Design review of a nanobody against a Nitrosomonas copper chaperone

Target, a Nitrosomonas copper chaperone or possibly one domain of it: MIQTTLIKIGGMTCMGCVKSIQTILDGTSGINQVEISLDQALATIQHDPAIVDVDQLKAIIEDTGFEIINE

Starting nanobody (VHH, 118 residues): EVQLQESGGGLVQAGGSLRLSCAASGSISKYGLAGWYRQAPGKQREVVAVITLRGRPSYVDSVKGRFTISRDNAKNTVYLQMNSLKPEDTAVYYCNVLSPGDDDGDEWGKGTLVTVSS

Predicted starting complex, target first:
């Protein structure tokens, strides 16, 4: 089943950062679709949690050196 | 702020291989992302491959299975192994490293030209 998860990412200041994070997420098994908004600092991720859960998504993003913003 | 220099480009026949290197003037271990990008004449610069600090690679579909990105943090170097090259891979190839908040300008080096002949 597909779940939509919103993750706010700190430190994204240009489209190069957005495109690179997009490429990493797009290459991850279990992710169906990724939309990243630079203006909102927000990644909207459609994924199958049986393949990649929310904690794994956050770890992938944190491995890039960008911070997860908890709200 | 490290300085990056790309090398390893050249002229190669279709089906051939090249290995690009991106040497940094200082430590790249604090940059969570490293990547290779390319710009063909008259086109916008596009992502080719990215690799995280832990070594997780990701590729655009057009190069999957043919290109391999790697990074050697001890040598402050990023590599792109390009196999099964096609004429459509012809471009100037650039490397970059990214960290949060440091990307105020789109300053790119000269790149390294890869020309793939049919």
């Amino acid at each position: 089943m597909i779940q939509t998860t919103l993750i706010k990412i700190g430190g994204m200041t240009c489209m190069g950062c957005v495109k690179s994070i997009q490429t990493i997420l797009d290459g991850t098994s279990g992710i169906n679709q990724v939309e990243i908004s630079l203006d909102q600092a927000l990644a909207t991720i459609q994924h199958d949690p049986a393949i990649v859960d929310v904690d794994q998504l956050k770890a992938i993003i944190e491995d890039t050196g960008f911070e997860i913003i908890n709200e | 702020e490290v300085q990056l220099q790309e090398s390893g480009g050249g002229l190669v026949q279709a089906g051939g291989s090249l290995r690009l290197s991106c040497a940094a003037s200082g430590s790249i271990s604090k940059y969570g992302l490293a990547g290779w990008y390319r710009q063909a004449p008259g086109k916008q610069r596009e992502v080719v491959a990215v690799i995280t600090l832990r070594g997780r690679p990701s590729y655009v579909d057009s190069v999957k299975g043919r290109f391999t990105i790697s990074r050697d943090n001890a040598k402050n170097t990023v590599y792109l192994q390009m196999n099964s090259l096609k004429p459509e891979d012809t471009a100037v190839y650039y490397c970059n490293v990214l960290s949060p908040g440091d990307d105020d300008g789109d300053e790119w080096g000269k790149g390294t030209l890869v020309t793939v002949s049919s």

The site comprised target helix residues Gly16, Cys17, Lys19, Ser20, Ile21, Thr23, Ile24, Ile60, Asp63 and Thr64, strand residue Gly10, and loop residues Gly11, Thr13, Cys14, Gly65 and Phe66. Numbering runs sequentially along each chain and follows no antibody scheme. All structures and binding effects were computed, and none was tested experimentally.

In the starting nanobody, CDR1 Leu33 rested on target Ile24, Thr64 and Phe66. Framework Tyr37 hydrogen-bonded to Ser20, and Val47 lay against Lys19 and Thr23. In CDR2, Val50 covered Ser20 and Ile24, Ser58 met Ile24, and Thr52 and Arg54 engaged Asp63. In CDR3, Leu98 lay over Gly16 and Cys17, Pro100 met Gly11, Gly65 and Phe66, and Gly101 bonded backbone to backbone with Gly11. Every swap below was made in the nanobody, on the best design so far.

Variant 1. The CDR2 swaps p.Val50Phe, p.Leu53Tyr and p.Arg54Tyr seemed to hurt predicted binding. No reliable pose emerged. Phenylalanine may have been too large for Val50's place against target Ser20 and Ile24, and tyrosine could not reproduce Arg54's salt bridge to Asp63. Leu53 had no stable contact. The swaps could not be judged separately, and the starting design stayed.

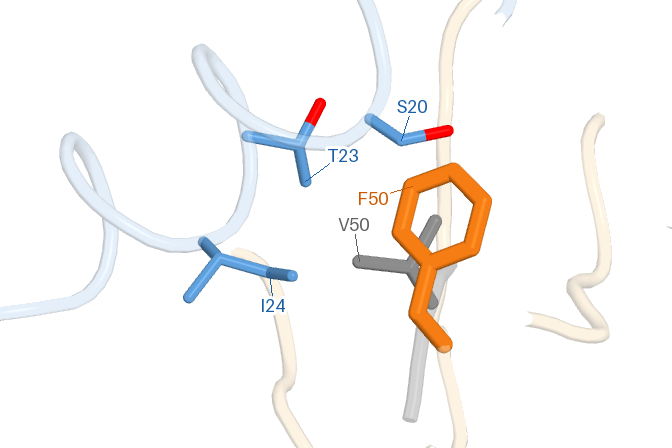
The p.Val50Phe swap beside target Ser20, Thr23 and Ile24, with the old side chain gray, the new one orange and target residues blue. Each close-up shows one of several predicted models, with close polar atoms joined by dashes; the description keeps to bonds found in a majority of the models.

Variant 2. The CDR3 swap p.Ser99Arg gave a predicted affinity gain and was carried forward. Serine and arginine alike only grazed target Phe66, so the contacts did not explain the gain.

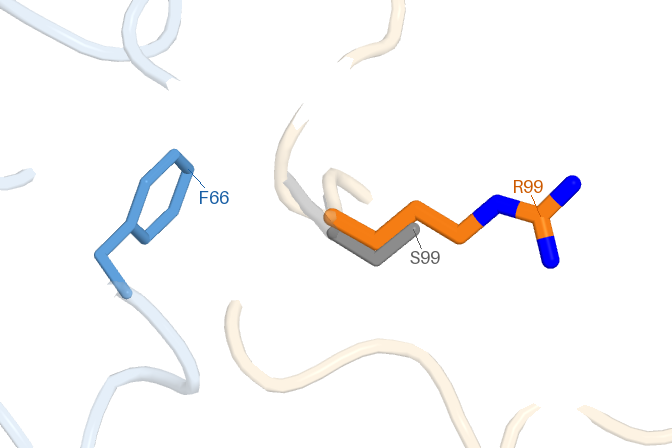
The p.Ser99Arg swap near target Phe66.

Variant 3. With p.Ser58Asn in CDR2, predicted affinity was severely compromised. Ser58 had sat against target Thr23 and Ile24, whereas the variant could not be placed with confidence. The larger amide may have been hard to accommodate with CDR2 as it then stood, but no contacts were available to confirm that. Serine stayed.

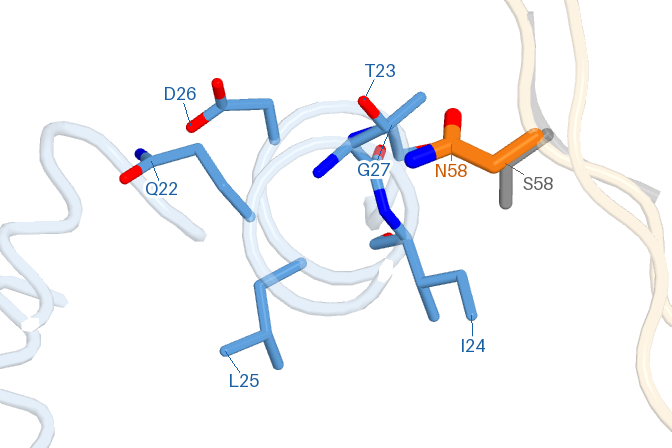
The p.Ser58Asn variant laid onto the earlier design's pose, near target Thr23, Ile24 and Gly27.

Variant 4. Against the best design so far, p.Asp106Gly in CDR3 likely tied on modeled binding. Asp106 had only brushed target Cys14, and glycine made no lasting contact, consistent with a peripheral position. Nanobody Ser58 gained a hydrogen bond to the Thr23 backbone and Leu98 reached Phe66, without net benefit. The swap was not kept.

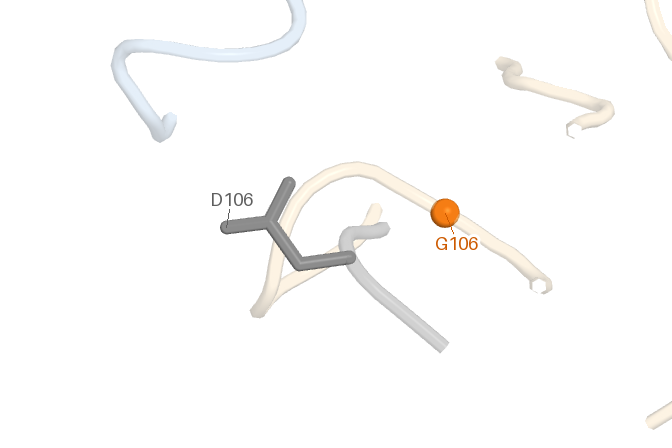
The p.Asp106Gly swap, with the old binder laid onto the new pose and no target residue close enough to draw.

Variant 5. The CDR3 pair p.Leu98Glu and p.Pro100Asp seemed to hurt predicted binding badly, and left no dependable pose. Leu98 had covered target Gly16 and Cys17, while Pro100 had fitted against Gly11, Gly65 and Phe66. Carboxylates would be costly to bury on these uncharged surfaces, and losing proline could also have loosened the loop. Either swap may have been responsible, and both were dropped.

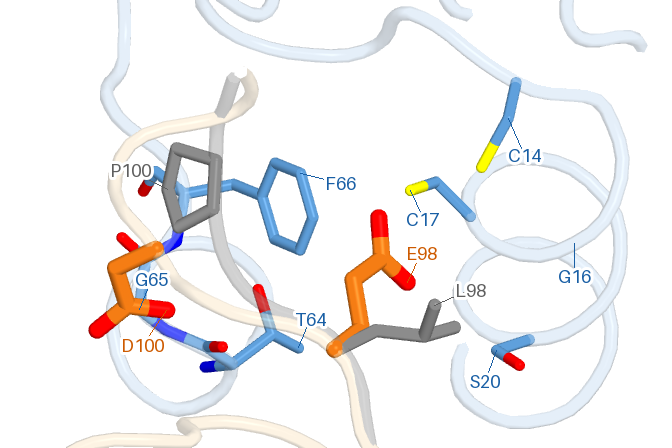
The p.Leu98Glu and p.Pro100Asp variant laid onto the earlier design's pose, near target Gly16, Cys17, Gly65 and Phe66.

Variant 6. Combining p.Ser58Thr in CDR2 with p.Asp106Arg in CDR3 gave a large predicted affinity loss. The complex could not be modeled convincingly. Threonine added a branch where serine had met target Thr23 and Ile24, and arginine reversed a charge at the fringe near Cys14. Their effects were inseparable, and neither was kept.

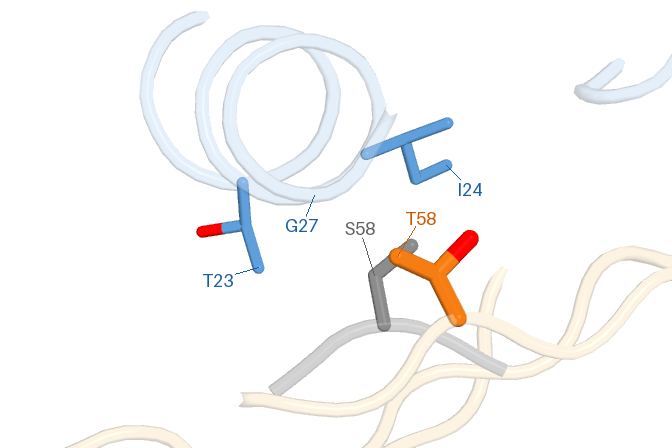
The p.Ser58Thr swap beside target Thr23, Ile24 and Gly27.

Variant 7. With p.Arg54Thr and p.Pro57Ala in CDR2, predicted affinity was improved, and both were carried forward. Thr54 stayed against target Asp63, with a hydrogen bond in place of arginine's salt bridge. Nanobody Arg56 took over that bridge, and Ser58 bonded to the Thr23 backbone. Position 57 made no steady contact before or after, though removing proline may have let the loop settle. Neither swap could be credited alone.

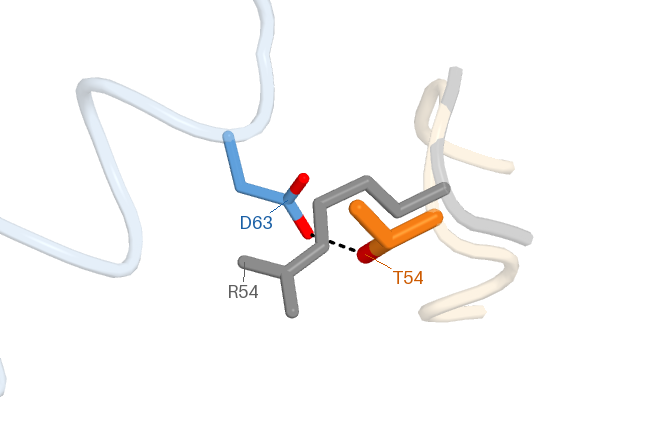
The p.Arg54Thr swap beside target Asp63.

Variant 8. Against the best design so far, p.Leu33Thr in CDR1 likely lost on modeled binding. Leucine's packing against target Thr64 and Phe66 gave way to hydrogen bonding with the Thr64 backbone. Nanobody Thr54 gained a backbone bond to Asp63, but Leu98 left Cys17. The polar contacts apparently did not repay the lost hydrophobic cover, so leucine stayed.

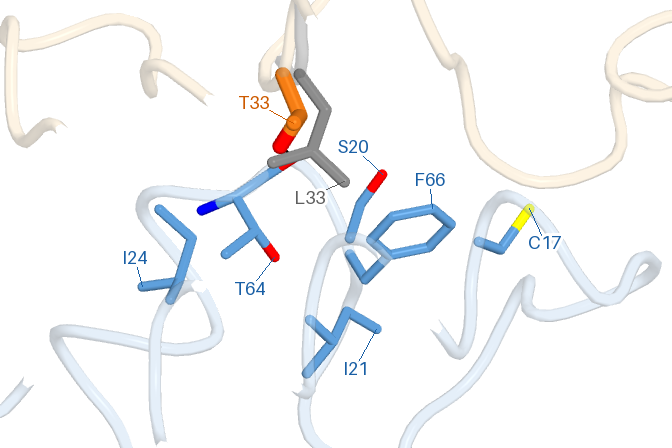
The p.Leu33Thr swap among target Cys17, Ser20, Ile24, Thr64 and Phe66.

Variant 9. The CDR1 swap p.Gly32His seemed to hurt predicted binding and was dropped. Glycine had only skimmed target Asp63, Thr64 and Gly65. Histidine pressed against Thr64 and Gly65, while nanobody Pro100 lost its contact with Gly11. Filling this gap may have shifted CDR3 from its seat.

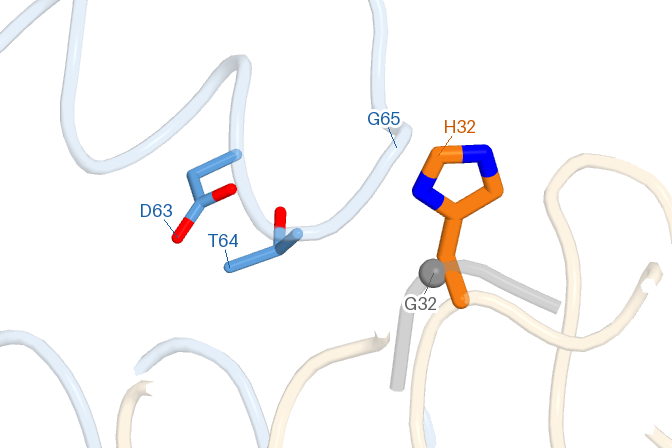
The p.Gly32His swap beside target Asp63, Thr64 and Gly65.

Variant 10. The CDR1 swap p.Leu33Ile gave predicted affinity parity. Isoleucine kept target Thr64 and Phe66 and also reached Ser20 and Ile24, while nanobody Ser58 lost its bond to the Thr23 backbone. Set beside variant 8, this suggested that hydrophobic bulk mattered more here than exact shape. Leucine was retained.

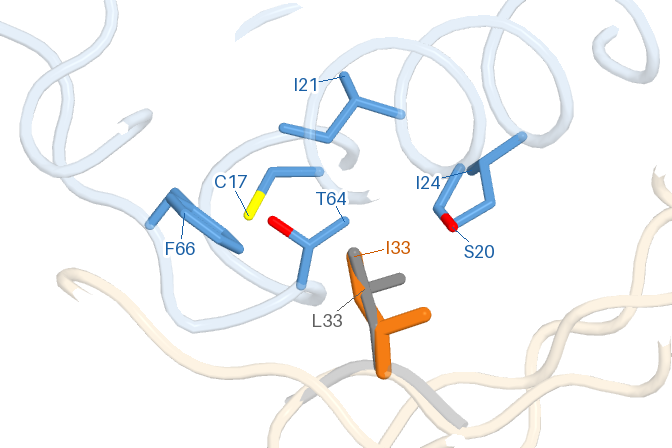
The p.Leu33Ile swap among target Ser20, Ile24, Thr64 and Phe66.

Variant 11. With p.Gly32Gln in CDR1 and p.Asp102Leu in CDR3, predicted affinity was severely compromised, and no trustworthy pose was found. Glutamine put bulk near target Thr64 and Gly65, as histidine had. Asp102 had bonded to Thr13 through its own backbone, which leucine could in principle also do. That made position 32 the likelier cause, without proving it. Both swaps were dropped.

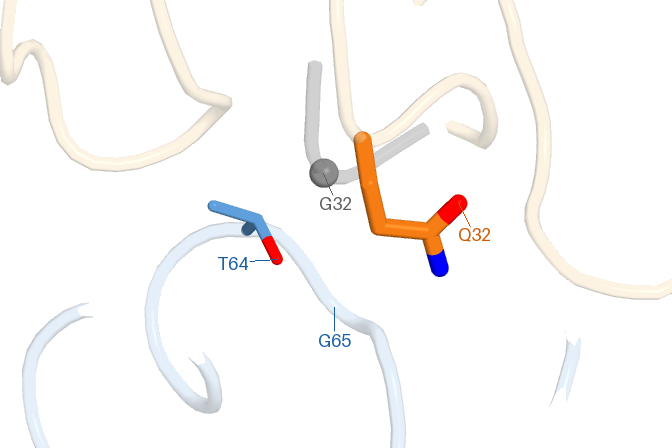
The p.Gly32Gln swap beside target Thr64 and Gly65.

Variant 12. Against the best design so far, p.Leu53Pro in CDR2 likely lost on modeled binding. Leucine had been in marginal contact with target Asp63. Proline settled against Thr64, but nanobody Pro100 lost Gly65. The rigid ring may have constrained CDR2 and altered how the other loops met the target. Leucine stayed.

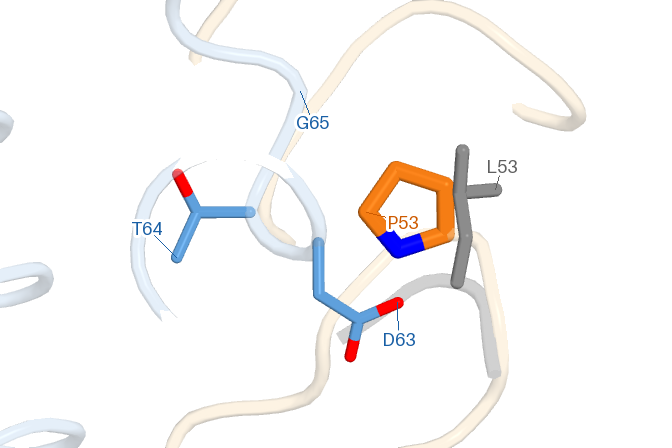
The p.Leu53Pro swap near target Asp63, Thr64 and Gly65.

Variant 13. Together, p.Arg56Lys in CDR2 and p.Pro100Val in CDR3 seemed to hurt predicted binding badly. The pose became uncertain. Arg56 had lain against target Ile60 while bridging to Asp63, and lysine kept the charge without the flat guanidinium group. Valine was nonpolar but lacked the ring that had fitted Gly11, Gly65 and Phe66. Either change could have mattered, and neither was kept.

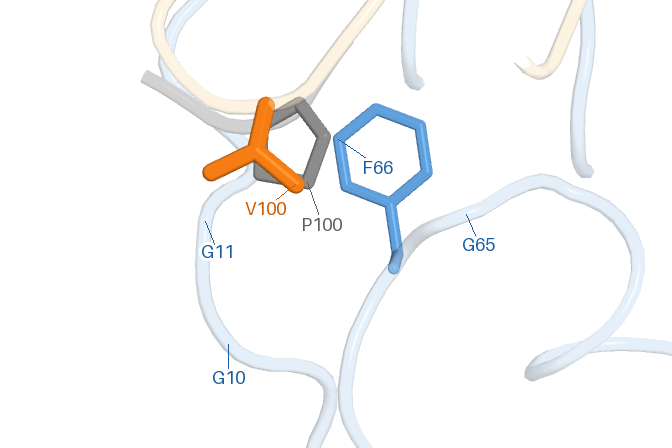
The p.Pro100Val swap among target Gly10, Gly11, Gly65 and Phe66.

Variant 14. The set p.Val50Trp, p.Arg56Lys and p.Pro100Tyr gave a large predicted affinity loss, again without a credible pose. Large aromatics replaced compact residues at CDR2 position 50, facing target Ser20, Thr23 and Ile24, and CDR3 position 100, facing Gly11, Gly65 and Phe66. Crowding was plausible, but the lysine shared with variant 13 was also a suspect. The set was discarded.

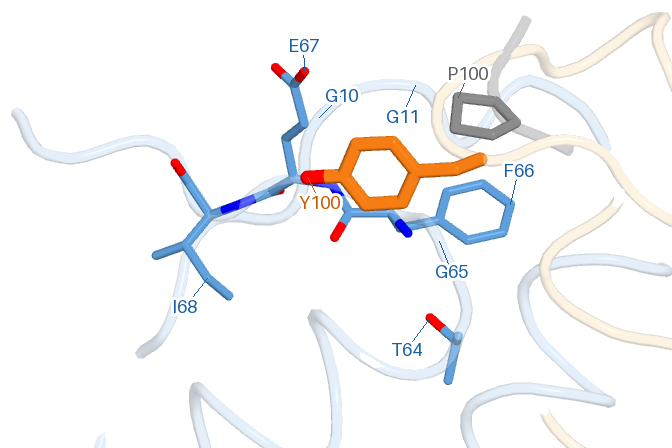
The variant carrying p.Pro100Tyr laid onto the earlier design's pose, near target Gly11, Gly65 and Phe66.

Variant 15. With p.Gly32Asn in CDR1, predicted affinity was compromised. Like histidine, asparagine turned a glancing approach into firm contact with target Thr64 and Gly65, and nanobody Pro100 again lost Gly11. The same trade with a smaller side chain suggested that there was little room here. Glycine stayed.

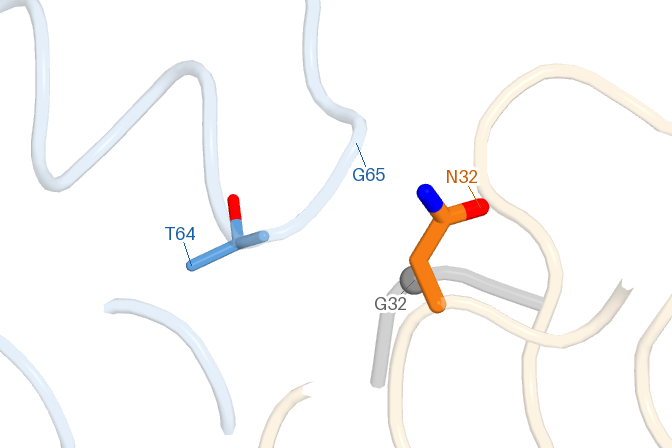
The p.Gly32Asn swap beside target Thr64 and Gly65.

Variant 16. Against the best design so far, p.Leu33Asn in CDR1 with p.Thr54His in CDR2 likely lost heavily on modeled binding. Asn33 hydrogen-bonded to target Ser20 and the Thr64 backbone but gave up Phe66. His54 kept threonine's contacts with Asp63 and added a backbone bond, as did nanobody Leu53. However, Tyr37 lost its bond to Ser20, and Leu98 left Cys17. This echoed the polar swap in variant 8, although histidine's share was unknown. Neither was kept.

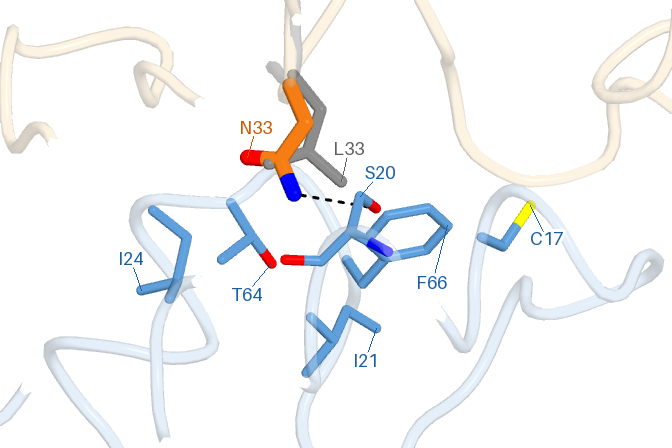
The p.Leu33Asn swap among target Cys17, Ser20, Thr64 and Phe66.

Variant 17. The CDR3 swap p.Gly101Trp seemed to help predicted binding and was carried forward. The backbone bond to target Gly11 survived, and tryptophan added packing against Gly10 and Gly11. Glycines leave the main chain exposed, which probably offered a good surface for a flat indole ring.

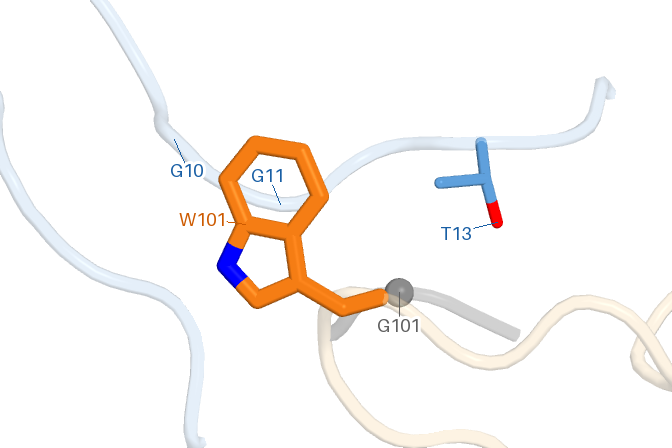
The p.Gly101Trp swap beside target Gly10, Gly11 and Thr13.

Variant 18. The CDR2 swap p.Ser58Asn, on this newer background, gave predicted affinity parity and was not kept. Asparagine preserved serine's bond to the target Thr23 backbone and its contact with that residue, but traded Ile24 for Gly27. Nanobody Arg56 reached Ile24, and Leu33 reached Ser20. The contrast with variant 3 suggested that the intervening swaps at 54, 57 and 101 had made this position more tolerant.

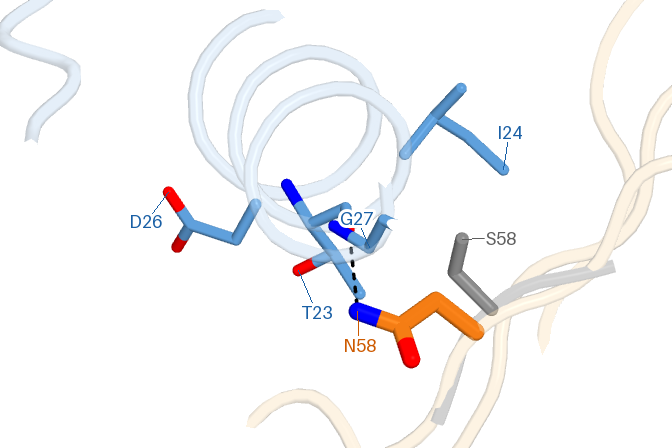
The p.Ser58Asn swap beside target Thr23, Ile24, Asp26 and Gly27.

Variant 19. With p.Ser58Gly in CDR2 and p.Asp102Leu and p.Asp103Leu in CDR3, predicted affinity was improved, and all were kept. Gly58 gave up the bond to target Thr23 and only skimmed Thr23 and Ile24, while nanobody Arg56 gained contact with Ile24. Leu102 preserved the backbone bond to Thr13, and Leu103 lost aspartate's faint contact there. Room for Arg56 or removal of negative charge may have helped, but no swap was isolated.

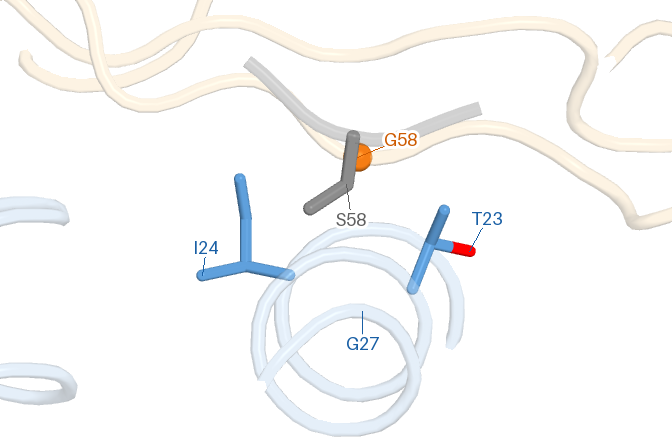
The p.Ser58Gly swap beside target Thr23, Ile24 and Gly27.

Variant 19 was the best design overall, with a confidently modeled interface and predicted binding far better than the start. It carried p.Arg54Thr, p.Pro57Ala, p.Ser58Gly, p.Ser99Arg, p.Gly101Trp, p.Asp102Leu and p.Asp103Leu.

Final nanobody: EVQLQESGGGLVQAGGSLRLSCAASGSISKYGLAGWYRQAPGKQREVVAVITLTGRAGYVDSVKGRFTISRDNAKNTVYLQMNSLKPEDTAVYYCNVLRPWLLDGDEWGKGTLVTVSS

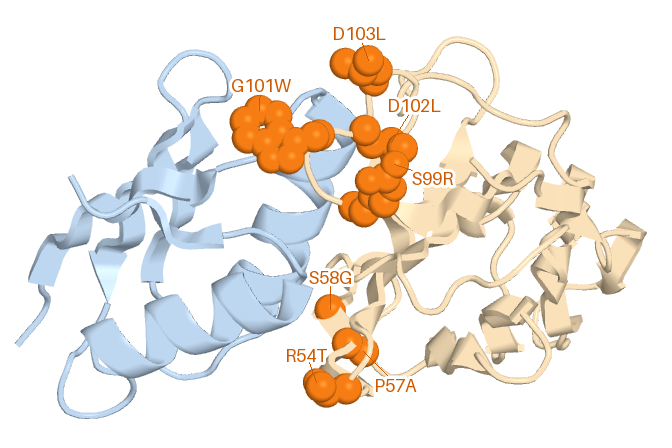
The whole final complex, with the target pale blue, the nanobody pale orange and side chains that differ from the start as orange spheres.

For this target, the predictions favored a largely nonpolar center. Nanobody position 33 suited leucine or isoleucine near target Ser20 and Thr64. Val47 and Val50 covered the helix from Lys19 to Ile24, Leu98 covered Cys17, and Tyr37 supplied a hydrogen bond to Ser20. Target Asp63 was the polar anchor, met by the hydroxyl-bearing Thr52 and Thr54 and by Arg56, which also lay along Ile24 and Ile60.

In CDR3, the models favored compact Pro100 against target Gly11, Gly65 and Phe66, a broad aromatic at 101 over Gly11, and backbone bonds from 101 and 102 to Gly11 and Thr13. Arginine was preferred at 99 for reasons the contacts left unclear, and what position 58 tolerated depended on the rest of the design.

The predictions disfavored adding a side chain at 32, a polar residue at 33 or proline at 53. Aromatics at 50, lysine at 56, acid at 98 and replacements for Pro100 appeared only in unfavorable combinations, so those warnings were less certain. New contacts tended not to improve predicted binding when they came at the cost of the existing CDR3 packing.